Nanobody substitutions against a Bosea carrier domain-containing protein

The target is a carrier domain-containing protein from Bosea, and the sequence used may be one domain of it. Its site is mostly helical, with hydrophobic side chains set among charged ones and loop residues at the edges.

Target sequence: MSELNEAEASLVERLLDIIAREGLVDRAKLEMSADVTDIGLSQDDLTLVGNAIEREFDRDMLHDDALHACKSVRELIELIAGRVAETDTPLPNSPGA

Starting nanobody (VHH): QVQLVESGGGVVQTGDSLMLSCTVSGHVDDSYALGWFRQTPRKQREFVAAITLKYDIPIYGNSVKGRFTVSRDNAKNMVYLRMNSLKPEDTAVYFCAVIPLGAGPNISPDNVAYWGQGTQVTVSS

In silico complex, binder last:
Amino acid sequence: MSELNEAEASLVERLLDIIAREGLVDRAKLEMSADVTDIGLSQDDLTLVGNAIEREFDRDMLHDDALHACKSVRELIELIAGRVAETDTPLPNSPGA
Amino acid sequence: QVQLVESGGGVVQTGDSLMLSCTVSGHVDDSYALGWFRQTPRKQREFVAAITLKYDIPIYGNSVKGRFTVSRDNAKNMVYLRMNSLKPEDTAVYFCAVIPLGAGPNISPDNVAYWGQGTQVTVSS
């Protein structure tokens, strides 16, 4: 059944996966309109999420006060995606390197 | 097969606003983004703005953040760029683009899947 289970994930899907893992939230509950407190993401969870994202992208770019100010999953994703894309250095696109 | 057609370019004055439109024909995978790059004659194409298809998350280049807004109309299969507070340095050919936002956060012209033909925006001082 798992013949095409590794389609390349979008940036947003990747961020949602990290949030679910670090926040111990069912991935299916991470709908964009969902309130972060209603789905069980505490301020401590948001700090852990921020740390995990900074490790994934190897950049210190997320402040706890900004993360804690997000009220919805959409706000959280917009903050993080904007930071990731804002100063990103493109990876070399090496054919077979 | 995907085709992108831009419209709305023109000549405006510093401080003016302008809205660009792009009509998208064909199927685009919803893991991608639709967006805009721009180019001046002696420079590489510069990322301007994009909006992700599945979740409608806007992403902006630093030079336009706060001044430009990307949006789309899913029913009309269109993406828009509203440009406010235009400056002479915004003068460029603006290209609609289909952008794969894969595992790496690499928004580069080398990674664009489809380009439009471009529309000229000229901002007079």
């Amino acid at each position: 059944m798992s013949e095409l289970n590794e389609a390349e994930a979008s940036l947003v899907e990747r961020l949602l996966d990290i949030i679910a893992r670090e926040g111990l939230v069912d991935r299916a509950k991470l709908e964009m309109s969902a309130d972060v407190t209603d789905i069980g993401l505490s301020q401590d969870d948001l700090t852990l999420v921020g740390n995990a994202i900074e490790r994934e992208f190897d950049r210190d770019m997320l402040h706890d006060d900004a993360l804690h100010a997000c009220k919805s999953v959409r706000e959280l994703i917009e903050l993080i995606a904007g930071r990731v894309a804002e100063t990103d250095t493109p990876l070399p696109n090496s054919p077979g390197a | 097969q995907v085709q992108l057609v831009e419209s709305g370019g023109g000549v405006v004055q510093t401080g003016d606003s302008l809205m660009l439109s792009c009509t998208v024909s064909g199927h685009v995978d919803d893991s991608y983004a639709l967006g805009w790059f721009r180019q001046t004659p002696r420079k590489q194409r510069e990322f301007v703005a994009a909006i992700t298809l599945k979740y409608d998350i806007p992403i902006y280049g630093n030079s336009v953040k706060g001044r430009f807004t990307v949006s789309r109309d899913n029913a009309k299969n269109m993406v828009y760029l509203r440009m406010n507070s235009l400056k002479p340095e915004d003068t460029a050919v603006y290209f609609c683009a289909v952008i794969p936002l894969g595992a790496g956060p690499n928004i580069s012209p080398d990674n664009v899947a489809y380009w439009g033909q471009g529309t000229q925006v000229t901002v007079s001082s």

All structures and outcomes here are computed, and none comes from an assay. Numbering is sequential along each chain, with no antibody scheme. Each trial makes two substitutions in the best binder so far, called the reference.

At the start, binder CDR2 lies against target V12, E13, L16, M32, R74, I77, E78 and A85. CDR3 reaches target L11, R14, F57 and V84, and framework K65 forms a salt bridge with target E86.

Trial 1. S to Y at position 31 (CDR1) and T to M at 52 (CDR2) replace residues that graze target S10 and V12, respectively. As a variant of the reference, this is predicted to be a weaker binder. It has no reliable placement on the target. Both side chains grow, so crowding is a possible cause.

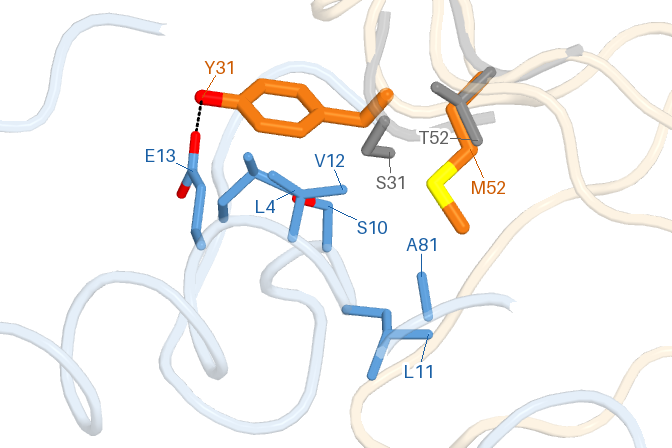
S to Y at 31 and T to M at 52 near target S10 and V12, with old side chains gray, new ones orange and target residues blue. Throughout, dashed lines are the polar contacts of just the one model drawn; only those that persist from model to model count as bonds in the text.

Trial 2. I to Y at position 59 (CDR2) accompanies N to H at 111 (CDR3). I59 rests on target A85, while N111 has no lasting contact. Predicted affinity turns out far lower, and the binding mode is uncertain. A tyrosine ring may be too large for the surface around target A85.

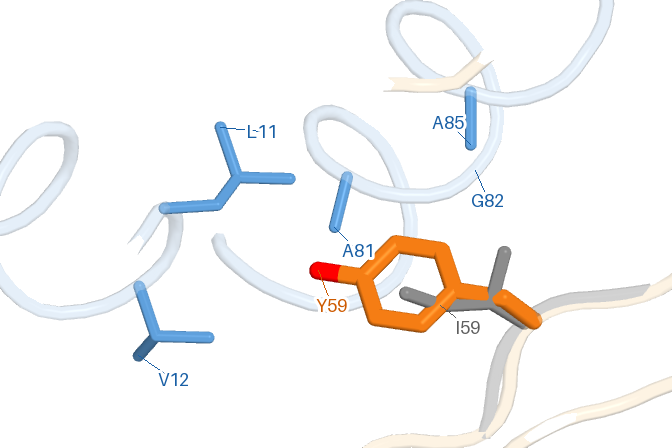
I to Y at 59, overlaid on the earlier pose, near target A81, G82 and A85.

Trial 3. L to I at position 53 and P to L at 58 both fall in CDR2. L53 makes no steady contact, and P58 lies against target E78. Modelled binding goes up, and this variant becomes the reference. L58 keeps the packing and adds a backbone hydrogen bond to target E78, plausibly because leucine has the backbone NH that proline lacks. I53 stays clear of the target, though an indirect contribution is possible. The binder shifts, and K65 loses both its salt bridge to target E86 and its proximity to the like-charged target R83. The backbone bond from A103 to target R14 also goes.

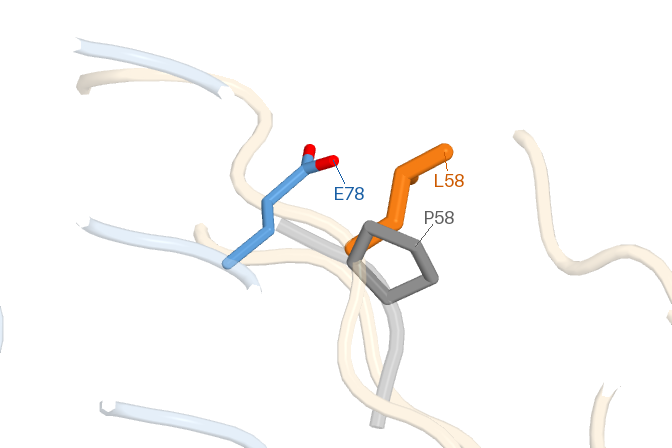
P to L at 58 beside target E78.

Trial 4. I to Y at position 57 comes with I to M at 59. I57 nestles among target V12, M32, I77 and E78, and I59 now sits on target A81. The prediction is a large regression from the reference, with no dependable pose. The hydrophobic patch under position 57 may have too little room for an aromatic ring.

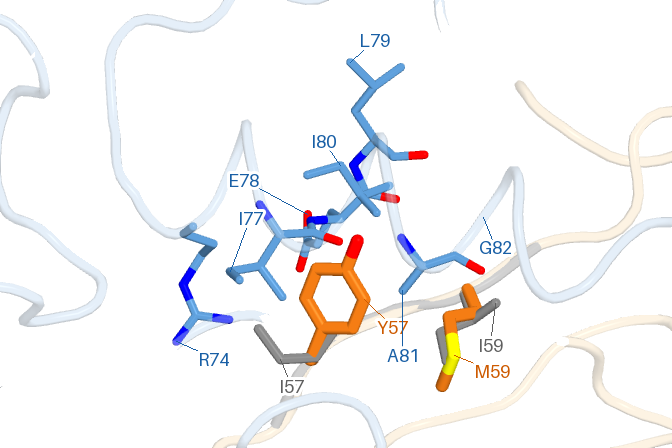
I to Y at 57 and I to M at 59, overlaid on the earlier pose, near target I77, E78 and A81.

Trial 5. I to K at position 57 alters the residue on that patch, and L to E at 101 (CDR3) alters one that brushes target A9, S10 and L11. Compared with the reference, the pair produces much looser predicted binding. No clear complex emerges. Charges are costly to shield from water, which probably outweighs any attraction between K57 and target E78.

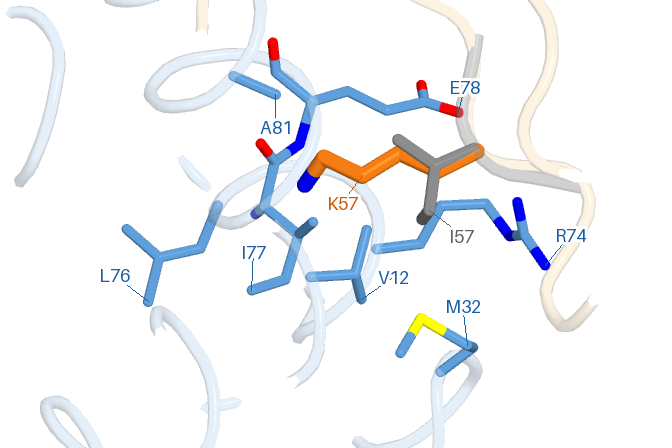
I to K at 57, overlaid on the earlier pose, near target V12, M32, I77 and E78.

Trial 6. Y to F at position 55 (CDR2) joins I to T at 57, over the same patch. Y55 packs against target V12, E13, L16 and M32, hydrogen-bonds to target E13, and makes a backbone bond with target R74. This variant is expected to be a far weaker binder, and its placement is unresolved. Phenylalanine lacks the hydroxyl, and threonine offers less hydrophobic surface than isoleucine, so either could be responsible.

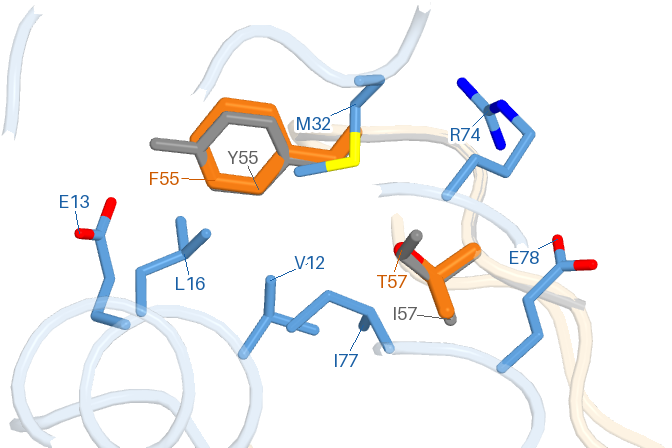
Y to F at 55 and I to T at 57, overlaid on the earlier pose, near target V12, E13, M32 and I77.

Trial 7. Y to N at position 55 removes the ring from target V12, E13, L16 and M32. P to L at 105 (CDR3) replaces a residue now only skimming target R59 and V84. Computed affinity turns out lower. In a shifted pose, N55 keeps only target M32 and the backbone bond to target R74, while L105 brushes target V84 and the C-terminal tail. I57 gains packing on target R74, and L101 a backbone bond with target L11, but these apparently cannot make up for the ring.

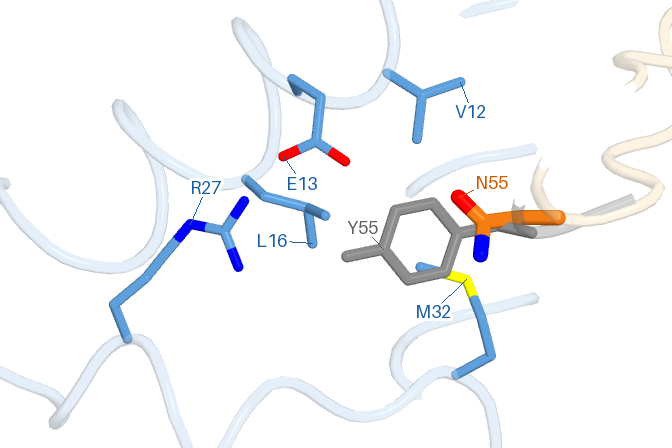
Y to N at 55 near target V12, E13, L16 and M32.

Trial 8. I to Q at position 57 and P to D at 105 replace the residues on the target's hydrophobic patch and at the edge of target V84. Predicted binding drops sharply, and the model cannot place the binder with confidence. Both new side chains are polar, and glutamine is probably a poor partner for target V12, M32 and I77.

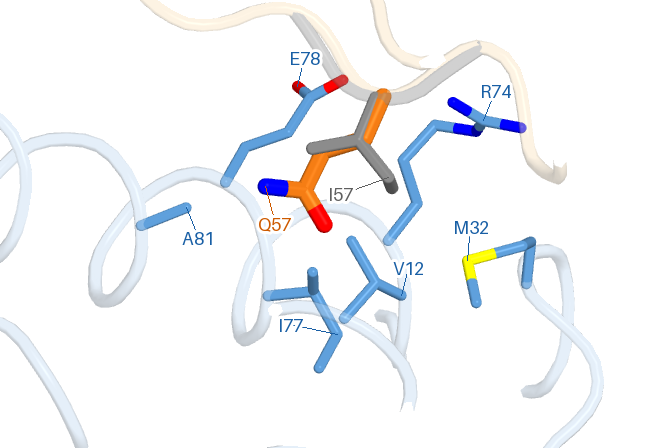
I to Q at 57, overlaid on the earlier pose, near target V12, M32 and I77.

Trial 9. L to R at position 58 comes with N to I at 106 (CDR3). L58 packs and bonds with target E78, and N106 hydrogen-bonds to target T87. The modelled result is a regression from the reference. The pose moves, and R58 keeps both contacts and adds a salt bridge to target E78, but it also lies near target R74. Repulsion there may offset the bridge. I106 loses the bond to target T87.

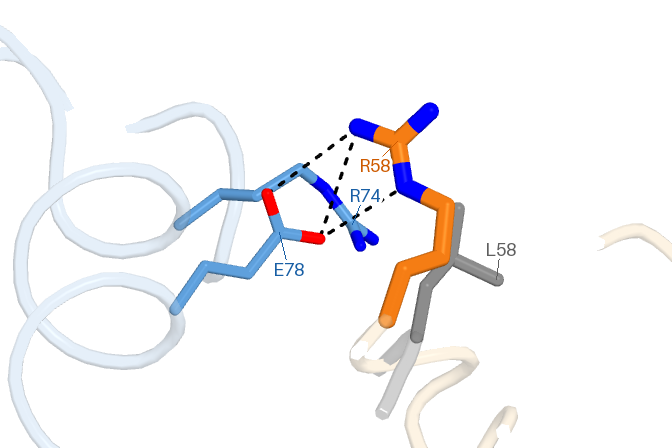
L to R at 58 with target R74 and E78.

Trial 10. D to E at position 56 (CDR2) and I to S at 59 change a residue with a backbone bond to target R74 and one resting on target A81. Against the reference, they produce far looser computed binding, without a trustworthy pose. Serine gives up hydrophobic surface, a likely cost, while the contacts say little about the longer acid at 56.

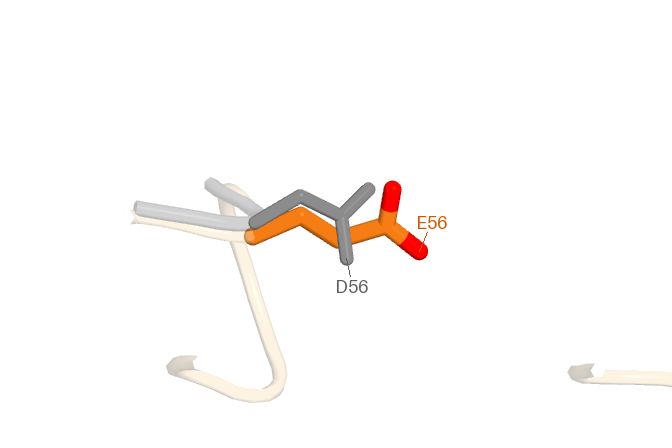
D to E at 56, overlaid on the earlier pose, with no target residue close enough to draw.

Trial 11. Y to N at position 55 is paired with L to P at 58. The old residues cover target V12, E13, L16 and M32, and target E78, respectively. The variant is predicted to be a much weaker binder. Unlike in trial 7, no convincing pose remains. Losing the ring and the backbone NH at 58 together may leave CDR2 too little grip.

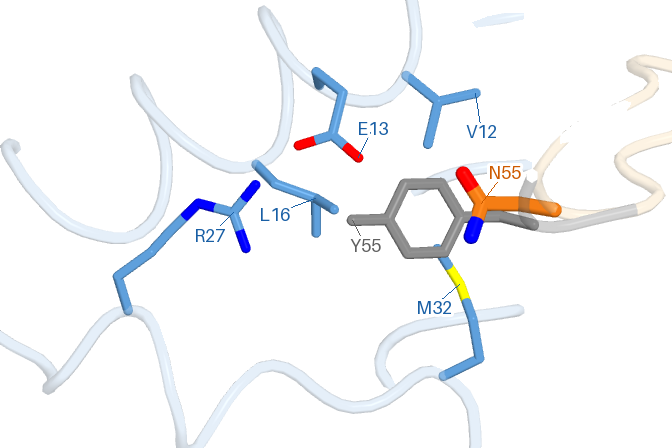
Y to N at 55 alongside target V12, E13, L16 and M32.

Trial 12. N to T at position 106 and I to L at 107 are neighbours in CDR3. N106 bonds to target T87, and I107 packs against target A85. Predicted affinity turns out essentially unchanged, and the reference is kept. The binder shifts, with L107 still on target A85 and T106 making no steady contact. This suggests the bond to target T87 matters little.

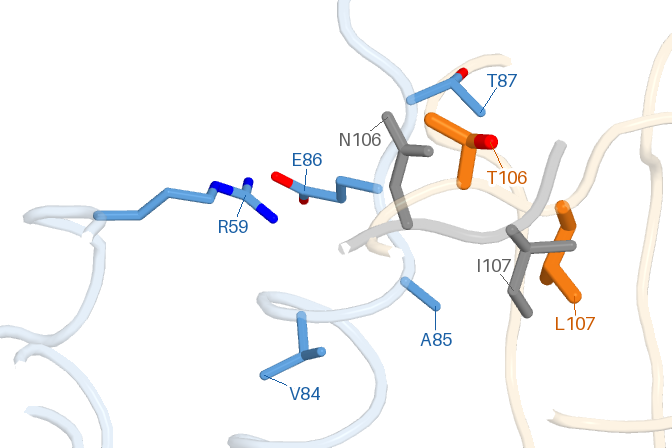
N to T at 106 and I to L at 107 near target A85 and T87.

Trial 13. T to I at position 52 changes a residue grazing target V12, and Y to W at 55 changes the ring that bonds to target E13. Modelled binding goes down. In the shifted pose, I52 still only grazes target V12. W55 retains target V12, E13, M32 and the backbone bond to R74, but loses target L16 and the hydrogen bond to E13. A larger ring seems unable to reproduce tyrosine's fit.

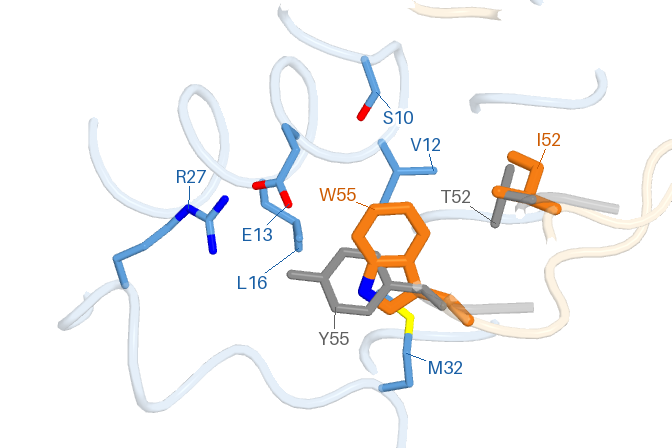
Y to W at 55 and T to I at 52 near target V12, E13, L16 and M32.

Trial 14. K to N at position 54 (CDR2) and Y to M at 55 replace a salt bridge partner and a hydrogen bond partner of target E13. The prediction is a steep regression from the reference, with the binding mode left undefined. Methionine supplies neither ring nor hydroxyl, which could explain the loss whatever position 54 contributes.

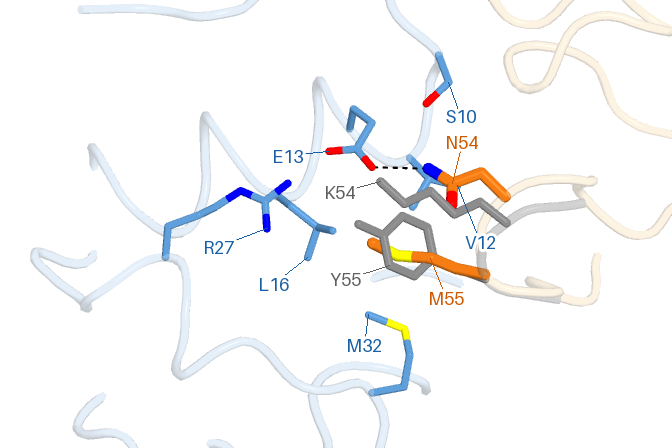
Y to M at 55 and K to N at 54 near target V12, E13 and M32.

Trial 15. P to G at position 105 accompanies N to R at 106. P105 skims target R59 and V84, and N106 bonds to target T87. Compared with the reference, the pair produces tighter predicted binding and is carried forward. G105 lightly touches target L11, V84 and A85, and R106 has no steady contact. As the pose shifts, L101 and G102 gain backbone bonds with target L11, while K65 again approaches target R83. Glycine may let CDR3 settle more closely, although neither substitution is tested alone.

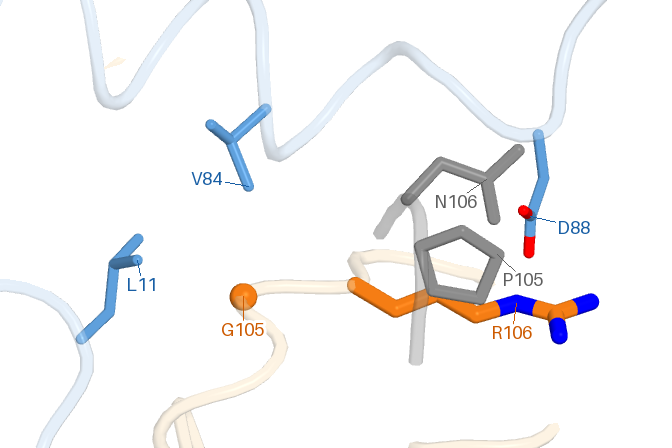
P to G at 105 and N to R at 106, with the old binder overlaid on the new pose, near target L11, V84 and D88.

Trial 16. K to E at position 54 comes with A to N at 103 (CDR3). K54 forms a salt bridge with target E13, and A103 has a backbone bond to target R14 in the current reference. This variant is predicted to be a stronger binder and becomes the reference. E54 now sits near the like-charged target E13, and N103 has no lasting contact. The binder moves, S31 packs on target S10, and K65 leaves target R83, but L101 and G102 lose their backbone bonds with target L11. The contacts do not readily explain the gain.

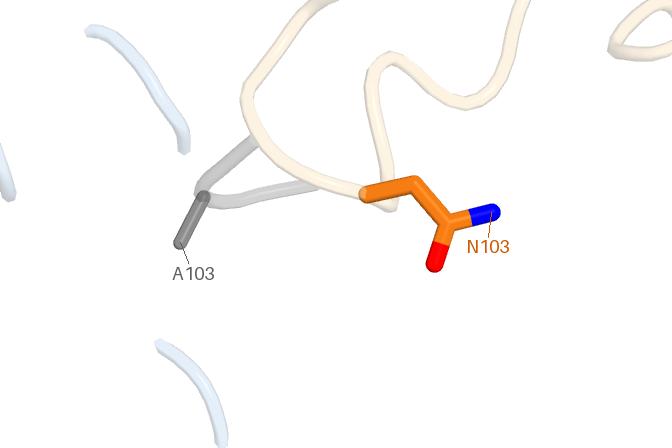
A to N at 103, with the old binder overlaid on the new pose and no target residue close enough to draw.

Trial 17. Y to H at position 55 and I to W at 57 replace the two residues that share target V12 and M32. Computed affinity turns out far lower, and no reliable complex forms. Histidine is shorter and more polar than tyrosine, and tryptophan probably overfills the space beside target I77.

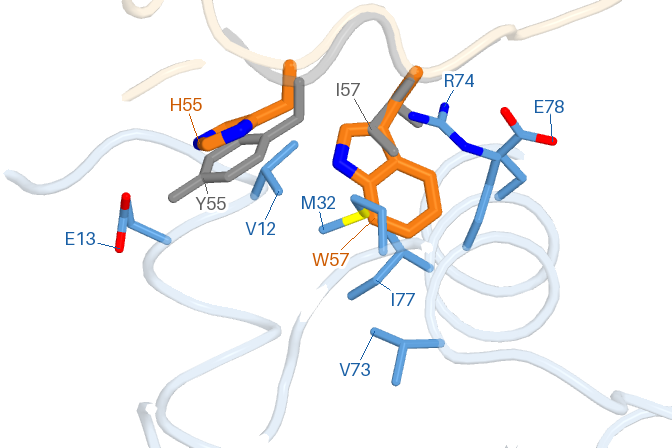
I to W at 57 and Y to H at 55, overlaid on the earlier pose, near target V12, E13, M32 and I77.

Trial 18. G to L at position 104 and R to G at 106 both lie in CDR3. G104 brushes target R14, F57 and V84, and R106 now skims target V84 through D88. Predicted binding falls steeply. L104 packs against target R14 and F57, while G106 only grazes target V84. The added packing does not account for this result, which may reflect lost glycine flexibility or the missing arginine near target E86 and D88.

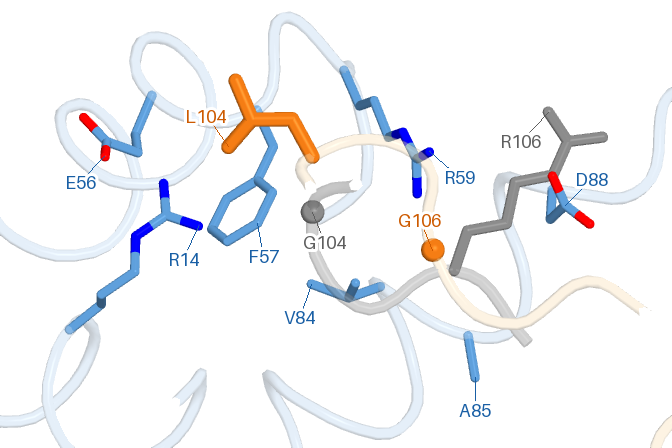
G to L at 104 and R to G at 106 near target R14, F57, V84 and D88.

Trial 19. Y to V at position 55 replaces the ring on target V12, E13, L16 and M32, and G to F at 105 replaces a residue in light contact with target L11, V84 and A85. The modelled result is a large regression from the reference. In a shifted pose, V55 keeps target V12, M32 and the backbone bond to R74, but loses target E13 and L16. F105 packs on target S10, L11, F57 and V84, and binder F47 reaches target T87. The extra contacts apparently cannot replace the tyrosine, and may themselves displace CDR3.

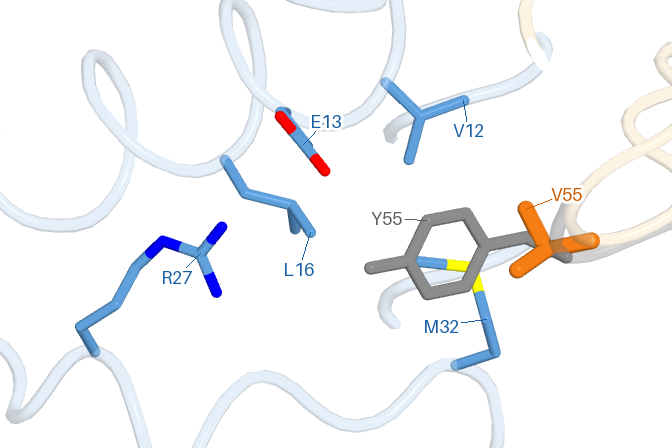
Y to V at 55 near target V12, E13, L16 and M32.

The best design overall is the trial 16 variant, predicted to bind far better than the start, with a confidently modelled interface. It carries L to I at 53, K to E at 54, P to L at 58, A to N at 103, P to G at 105 and N to R at 106.

Final nanobody: QVQLVESGGGVVQTGDSLMLSCTVSGHVDDSYALGWFRQTPRKQREFVAAITIEYDILIYGNSVKGRFTVSRDNAKNMVYLRMNSLKPEDTAVYFCAVIPLGNGGRISPDNVAYWGQGTQVTVSS

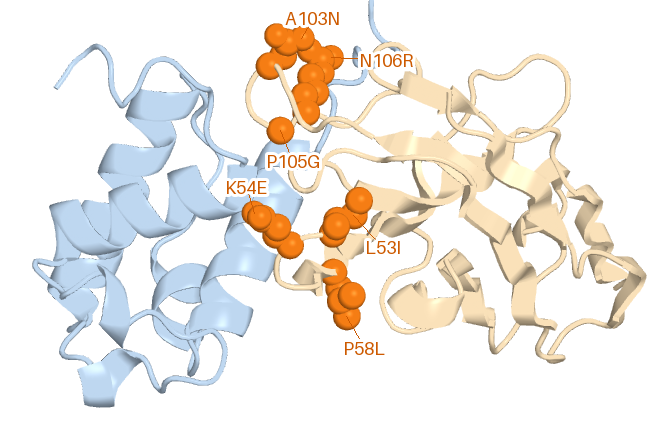
The whole final complex, with the target pale blue, the binder pale orange and side chains that differ from the start as orange spheres.

The predictions favor an interface carried by binder positions 55 to 59, though paired substitutions make each assignment an inference. They favor tyrosine at 55, covering target V12, L16 and M32 and bonding to target E13, and isoleucine at 57, against target V12, M32, I77 and E78. Every variant altering either position scores worse. The favored design keeps D56 for a backbone bond to target R74, leucine at 58 for packing and a backbone bond with target E78, and isoleucine at 59 on target A81.

Around this core, the predictions favor small S31 on target S10, hydrophobic L101 on target L11, and isoleucine or leucine at 107 on target A85. Glycines at 104 and 105, followed by R106, appear to suit CDR3. Salt bridges to target E13 and E86 seem dispensable. The predictions argue against polar, charged or aromatic residues at 57, arginine or proline at 58, and added bulk at 52, 104 or 105, even where it brings more contact.